Substitutions in a minibinder against a Slackia exigua ABC transporter substrate-binding protein

The binder covered a largely hydrophobic surface of the target, an ABC transporter substrate-binding protein from Slackia exigua. This surface comprised the N-terminal segment, the helices following it, a proline-rich loop and aromatic residues nearer the C-terminus. All structures were models, and every effect on binding was judged from a computed assessment of the interface, not measured.

Target sequence, possibly a single domain: MVVSSDLADTATVYRQLGDWLDEADRGEQLASYYEKHFADITSKLDAVPASEHPTVYYAENTDGLATDPEGSSHTEVLSYVHVINVADVEMKKGQGRTEVSIEQVIEWNPQIILCHSGFVLADDIVSNPQWADIQAVQNGRVYNTPAQPFNWFDRPPNAMRLLGIEWFAKVCYPNIDVDVDQEISDFFKLFYNVDLTDELLAELTQQETISFTGAKASASR

Starting binder sequence: SDDDDEETEKTLEKLFKILEKSPKPGIKFNLIILATLLMLIFELSDPKKRQKYFDKLLKVVDKAYKDDPKKAEKIKKGLKKVFENN

The predicted pose of the binder on its target:
Amino acid sequence: MVVSSDLADTATVYRQLGDWLDEADRGEQLASYYEKHFADITSKLDAVPASEHPTVYYAENTDGLATDPEGSSHTEVLSYVHVINVADVEMKKGQGRTEVSIEQVIEWNPQIILCHSGFVLADDIVSNPQWADIQAVQNGRVYNTPAQPFNWFDRPPNAMRLLGIEWFAKVCYPNIDVDVDQEISDFFKLFYNVDLTDELLAELTQQETISFTGAKASASR
Amino acid sequence: SDDDDEETEKTLEKLFKILEKSPKPGIKFNLIILATLLMLIFELSDPKKRQKYFDKLLKVVDKAYKDDPKKAEKIKKGLKKVFENN
Repeated sequence: MVVSSDLADTATVYRQLGDWLDEADRGEQLASYYEKHFADITSKLDAVPASEHPTVYYAENTDGLATDPEGSSHTEVLSYVHVINVADVEMKKGQGRTEVSIEQVIEWNPQIILCHSGFVLADDIVSNPQWADIQAVQNGRVYNTPAQPFNWFDRPPNAMRLLGIEWFAKVCYPNIDVDVDQEISDFFKLFYNVDLTDELLAELTQQETISFTGAKASASR
Repeated sequence: SDDDDEETEKTLEKLFKILEKSPKPGIKFNLIILATLLMLIFELSDPKKRQKYFDKLLKVVDKAYKDDPKKAEKIKKGLKKVFENN
């Protein structure tokens, strides 16, 4: 058994595919990077006290009223960040997304709403009066998953999920000891041979929205 | 589950289009996309669908290495071993 979509198996997958496809040097290069950086971020996240873990609603579908609940393979990034996924509902068979009502989301009252940007955008949530009483909306804590070149969270399972963890760790824990911009730049150079400018870096992550450190701030999108 | 397979197949079709548009002999095979493809193939619950998409992957290898068929066969042998062990 070699090929697994579990984040923890990523380095093994790259080494074995590299060996089998006569690309062993490239496979080891990717695997060693992933292994080191995954261990580094998960170690720092594991040190965050449980009292600091935020409640999060993961918004999907065009109306934002579907989600992947805790325990889904689609929320593995959220699990590594140690968020409290508000959706404790049974998964619907065959879709991977569970439909919820706006009344349910209001009752959950999440501190953060994370929009899967392939389905719904933060501006769609923030501008809709039905969501206005939710603290995430009132506090400007509604974010889009980065999606360039693939979504950093889910659909498909891919290597960008390491950056998803690092980026969202900084959103959830502004004082976490991670240089997210450097991590993104190094990843893009190694995996895609792309030298990111500061402007593109900010565009990829909506950088201004994750630099808050306890200040009341409206995120600029 | 069988219902999850439909969403997975849509993603697989997108990834195969990416691979088909850019196969080149001698270029490093894109391990990032390949790993994602294989992960999705093995998440399919239907063995017939797994075989269908694995066969498509073998065709992409043949196209990418059409000028080096010995390398294509070596790569396909490795992929078949991966498939048999999953």

The starting binder, 86 residues long, met the target mainly through helix 2, flanked by helices 1 and 4. Each mutant was compared with its parent, the best design at that point. All substitutions were in the binder.

The mutant carrying Asp4Pro, Phe29Lys and Glu43Thr was predicted to impair binding. Loop residue Phe29 had rested against target Leu21, and Glu43 in helix 2 had hydrogen-bonded to target Ser5; neither replacement kept a stable contact. Position 4 in helix 1 only grazed the target in either form. The lost contacts plausibly explained the decline, although their shares could not be separated.

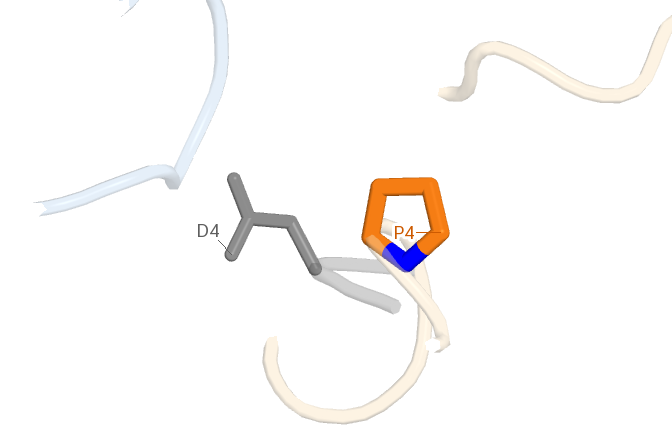
Asp4Pro, with the old side chain in gray and the new in orange; target residues, blue in the close-ups, were too distant to be drawn here. Here and below, any dashes link polar atoms that lie close in one sampled model; the text counts only contacts that most of the models share.

Ser1Asp, Phe42Tyr and Asn85Asp together left predicted affinity essentially unchanged, and the parent was kept. Tyr42 in helix 2 lay against target Val3 as phenylalanine had, while positions 1 and 85, at the ends of the chain, had little contact to lose.

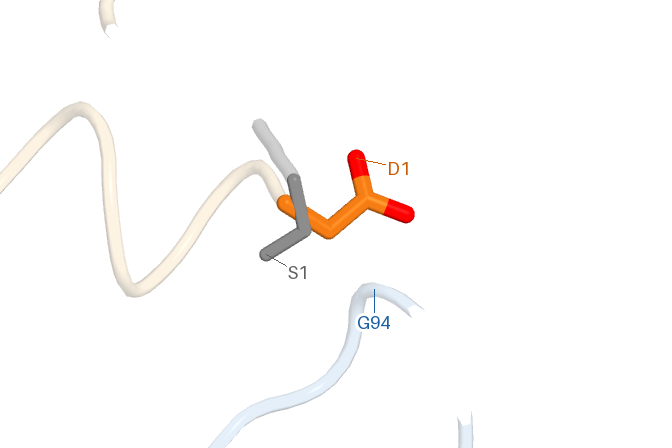
Ser1Asp beside target Gly94.

The combination of Leu31Gly, Leu34Ala and Glu43Leu, all in helix 2, was inferior by the score. In the parent, Leu31 had contacted target Leu17, Gly18, Arg26 and Leu30, Leu34 had met Leu17 and Leu21, and Glu43 had bonded to Ser5. The mutant could not be placed reliably on the target, so its contacts were unknown, but removing so much hydrophobic bulk was a possible cause.

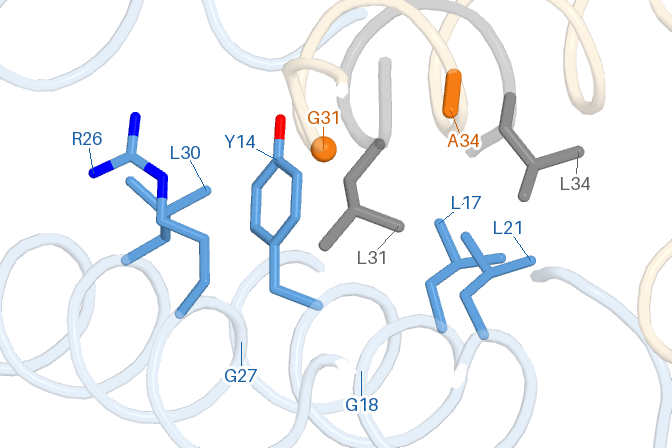
Leu31Gly and Leu34Ala near target Leu17, Leu21, Arg26 and Leu30.

Asp3Ala, Ile32Asp and Asn86Gln were jointly predicted to improve binding, and this mutant became the parent. Ile32 in helix 2 had leaned on target Phe191 and Tyr192, whereas Asp32 hydrogen-bonded to Tyr14, Tyr192 and the Ala159 backbone. The terminal Gln86 exchanged a contact with target Met1 for a hydrogen bond to the Val3 backbone, and Ala3 gave up contacts with target Lys93 and Gly94. The new hydrogen bonds may have supplied the gain, but no substitution was tested alone.

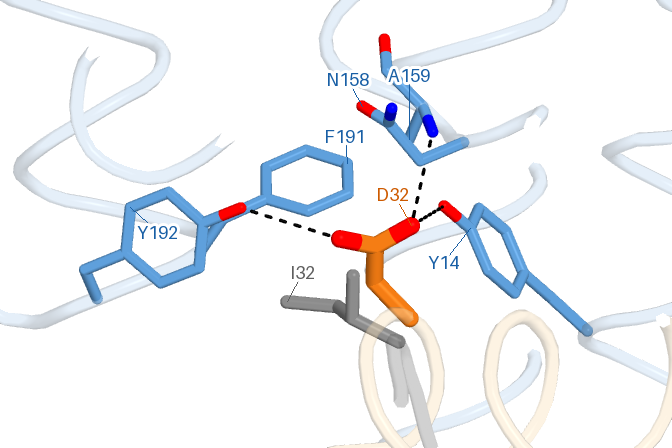
Ile32Asp among target Tyr14, Ala159, Phe191 and Tyr192.

With Leu31Arg alone, predicted affinity was much lower. Arginine retained leucine's contacts with target Arg26 and Leu30, reached Tyr14 and Leu21, and formed a salt bridge and a backbone hydrogen bond with Glu23. Meanwhile, binder Asp32 lost contact with target Phe191, and binder Leu79 with target Leu21. The added interactions apparently did not repay the cost of placing a charge among nonpolar groups.

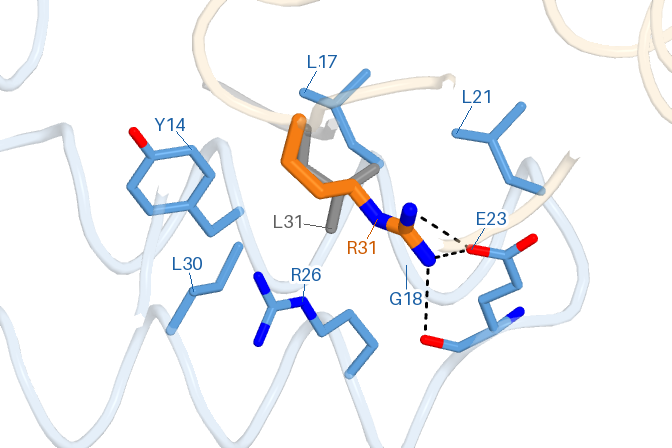
Leu31Arg with target Tyr14, Leu21, Glu23, Arg26 and Leu30.

Leu31Glu was likewise far inferior by the score. Glutamate formed a salt bridge with target Arg26 and touched Tyr14 and Leu30, but the same contacts of binder Asp32 and Leu79 disappeared. Because both charges fared poorly despite finding partners, this site appeared to favor a nonpolar side chain.

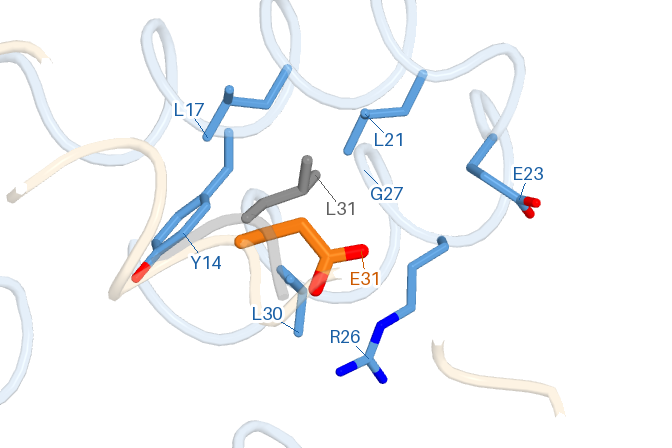
Leu31Glu with target Tyr14, Arg26 and Leu30.

The mutant with Ser22Asn, Ala35Val and Leu40Phe had higher predicted affinity and replaced the parent. In helix 2, Val35 settled against target Tyr14 and Leu17, where alanine had made only glancing contact. Phe40 extended leucine's contact with target Pro156 to Phe150 and Asn158, while loop position 22 stayed off the interface. The binder shifted, and its Asp32 lost the hydrogen bond to target Tyr192. Fuller hydrophobic packing was a likely source of the net gain.

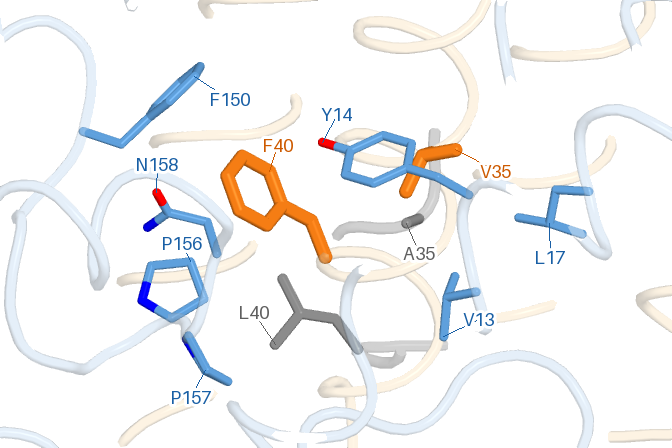
Leu40Phe and Ala35Val against target Tyr14, Leu17, Phe150, Pro156 and Asn158.

Combining Ala3Ile, Phe40Val and Lys81Ser was predicted to impair binding. Val40 only brushed target Pro156 and Pro157, leaving Phe150 and Asn158 behind, and Ser81 in helix 4 lacked lysine's contact with target Trp20. Ile3 found no lasting partner, and the binder shifted again. Either shortened side chain could have contributed.

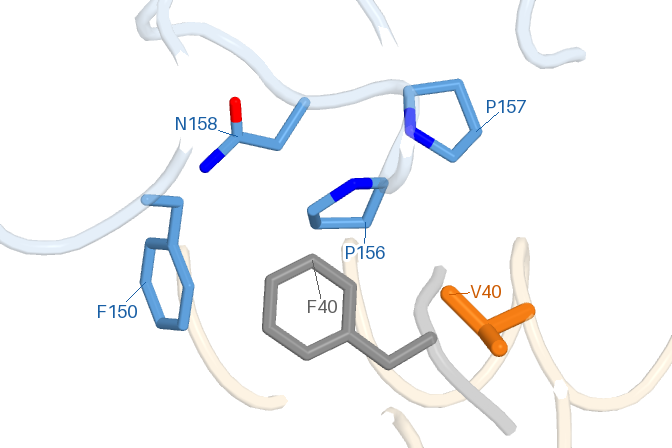
Phe40Val near target Phe150, Pro156, Pro157 and Asn158.

Phe40Ile, Lys71Arg and Asn85Ile together also lowered predicted affinity. In helix 4, Arg71 preserved lysine's salt bridges to target Asp22 and Glu23 and added a hydrogen bond to the Leu21 backbone, while Ile85 kept target Trp20 and gained Val2. Ile40, however, reached only target Pro156, making loss of the ring the most plausible cause.

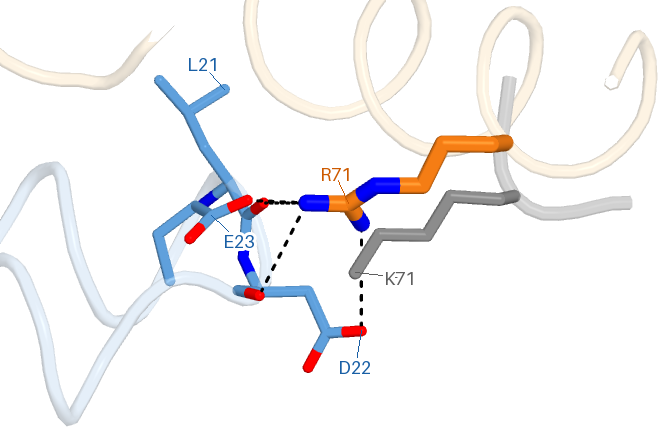
Lys71Arg beside target Leu21, Asp22 and Glu23.

The single substitution Asp32Tyr was superior by the score and was carried forward. Aspartate had hydrogen-bonded to target Tyr14 and touched Phe191. Tyrosine nestled among Tyr14, Phe191 and Tyr192 and hydrogen-bonded to Tyr192. Its ring probably suited this aromatic cluster better than a carboxylate, which is costly to bury, while still offering a polar group.

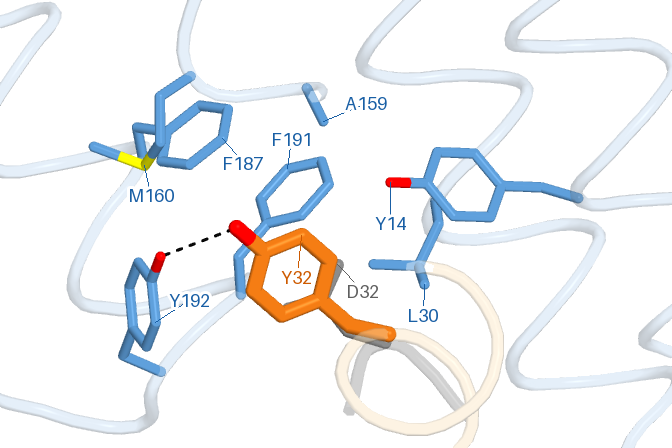
Asp32Tyr among target Tyr14, Phe191 and Tyr192.

Phe40Val, now on its own, was predicted to impair binding. Valine kept target Pro156 but lost Phe150 and Asn158, and binder Asp4 lost its salt bridge to target Arg155. This isolated the value of Phe40, whose broad ring presumably spanned a surface that a short, branched side chain could not.

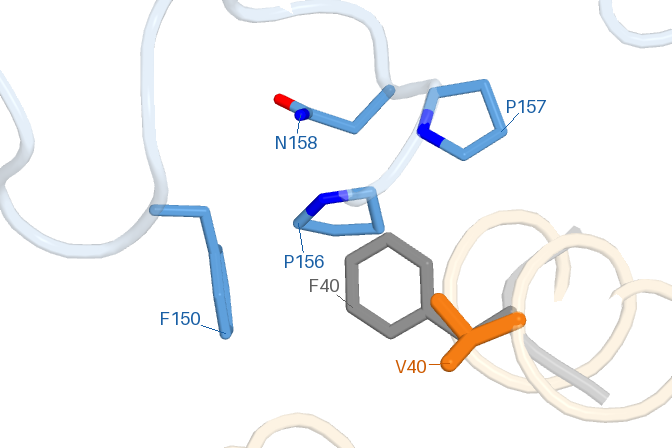
Phe40Val with target Phe150, Pro156 and Asn158.

For Thr8Phe with Tyr32Met and Phe40Ile, predicted affinity was far lower. Phe8 in helix 1 gained contacts with target Arg155, Pro156 and Pro157, but binder Thr11 lost Pro156. Met32 stayed within the aromatic cluster without the hydrogen bond, and Ile40 again met only target Pro156. The new ring seemingly could not compensate for those removed.

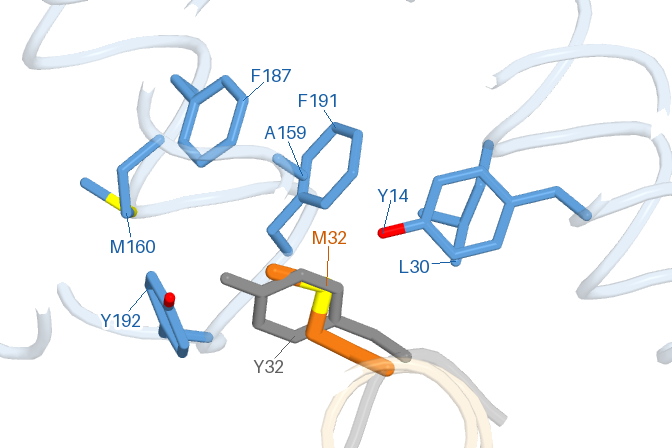
Tyr32Met among target Tyr14, Phe191 and Tyr192.

Ala3Val, Asn30Tyr and Leu31Gly were together predicted to impair binding severely. Gly31 forfeited leucine's contacts with target Leu17, Gly18, Glu23 and Arg26. Tyr30, replacing a loop residue that had scarcely met the target, took over those contacts and hydrogen-bonded to the backbone of Tyr14 and Gly18. Val3 touched target Arg97, and binder Tyr32 lost its hydrogen bond. Covering the patch from a neighboring position apparently did not replace Leu31, and glycine may also have loosened the helix.

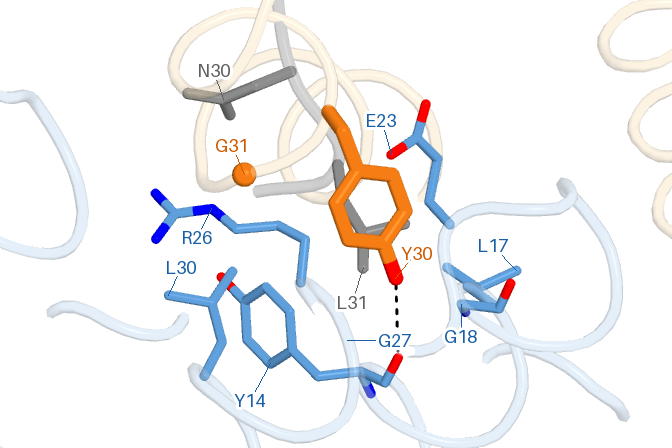
Leu31Gly and Asn30Tyr near target Tyr14, Leu17, Gly18, Glu23 and Arg26.

The mutant bearing Tyr32Leu, Leu79Ile and Gln86Thr was markedly inferior by the score. Leu32 contacted the same target aromatics as tyrosine but could not hydrogen-bond. Ile79 in helix 4 largely withdrew from target Leu21, and Thr86 kept the hydrogen bond to the target backbone at Val3 but not at Val2. These losses may have accumulated.

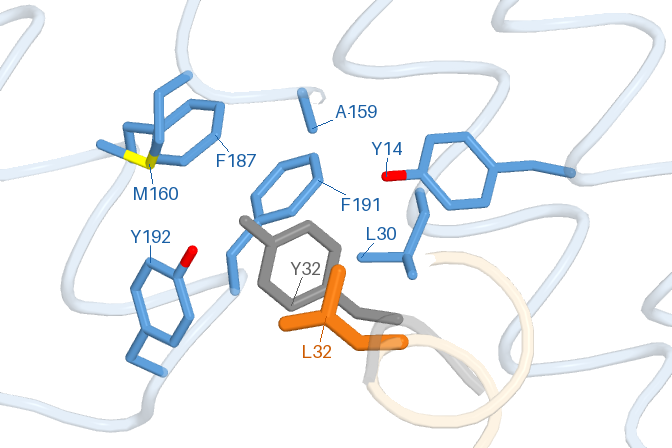
Tyr32Leu among target Tyr14, Phe191 and Tyr192.

Tyr32Ile, which restored the starting residue, gave lower predicted affinity. Isoleucine touched target Tyr14, Phe191 and Tyr192 and added Leu30, but made no hydrogen bond. Nonpolar contact alone therefore seemed not to match tyrosine, although the contributions of ring and hydroxyl were not distinguished.

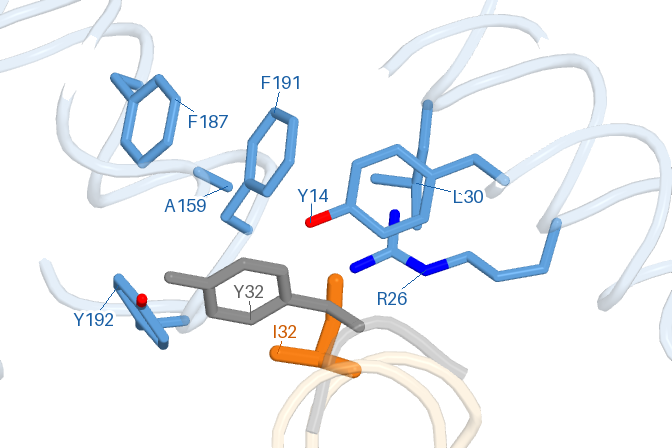
Tyr32Ile with target Tyr14, Leu30, Phe191 and Tyr192.

The best design overall was the Asp32Tyr mutant, which had a confidently modelled interface and was far superior to the start by the score. Its net substitutions were Asp3Ala, Ser22Asn, Ile32Tyr, Ala35Val, Leu40Phe and Asn86Gln.

Final binder sequence: SDADDEETEKTLEKLFKILEKNPKPGIKFNLYILVTLLMFIFELSDPKKRQKYFDKLLKVVDKAYKDDPKKAEKIKKGLKKVFENQ

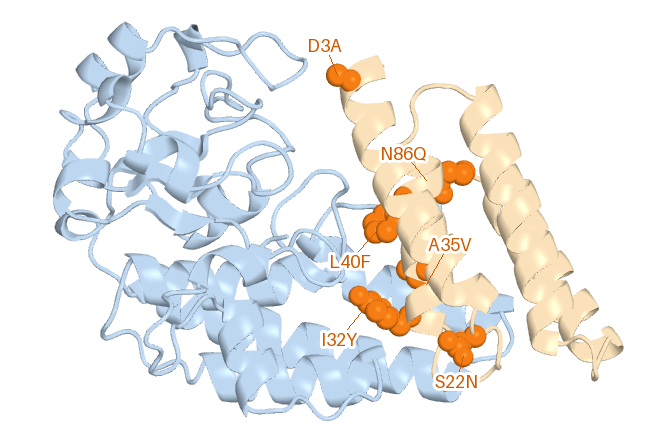
The final complex, with the target in pale blue, the binder in pale orange and side chains differing from the start as orange spheres.

The predictions favored an interface carried by binder positions 31, 32 and 40 in helix 2. They called for nonpolar leucine at 31 against target Leu17, Gly18 and Arg26, tyrosine at 32 among Tyr14, Phe191 and Tyr192, and phenylalanine at 40 across Phe150, Pro156 and Asn158. Support was weaker, coming only from combined substitutions, for binder Val35 against target Tyr14 and Leu17, Glu43 at Ser5, Leu79 at Leu21 and Gln86 along the N-terminal backbone. The predictions argued against a charge at 31, even with a salt bridge available, and probably against glycine there. They also disfavored trading the aromatic rings at 32 and 40 for aliphatic side chains.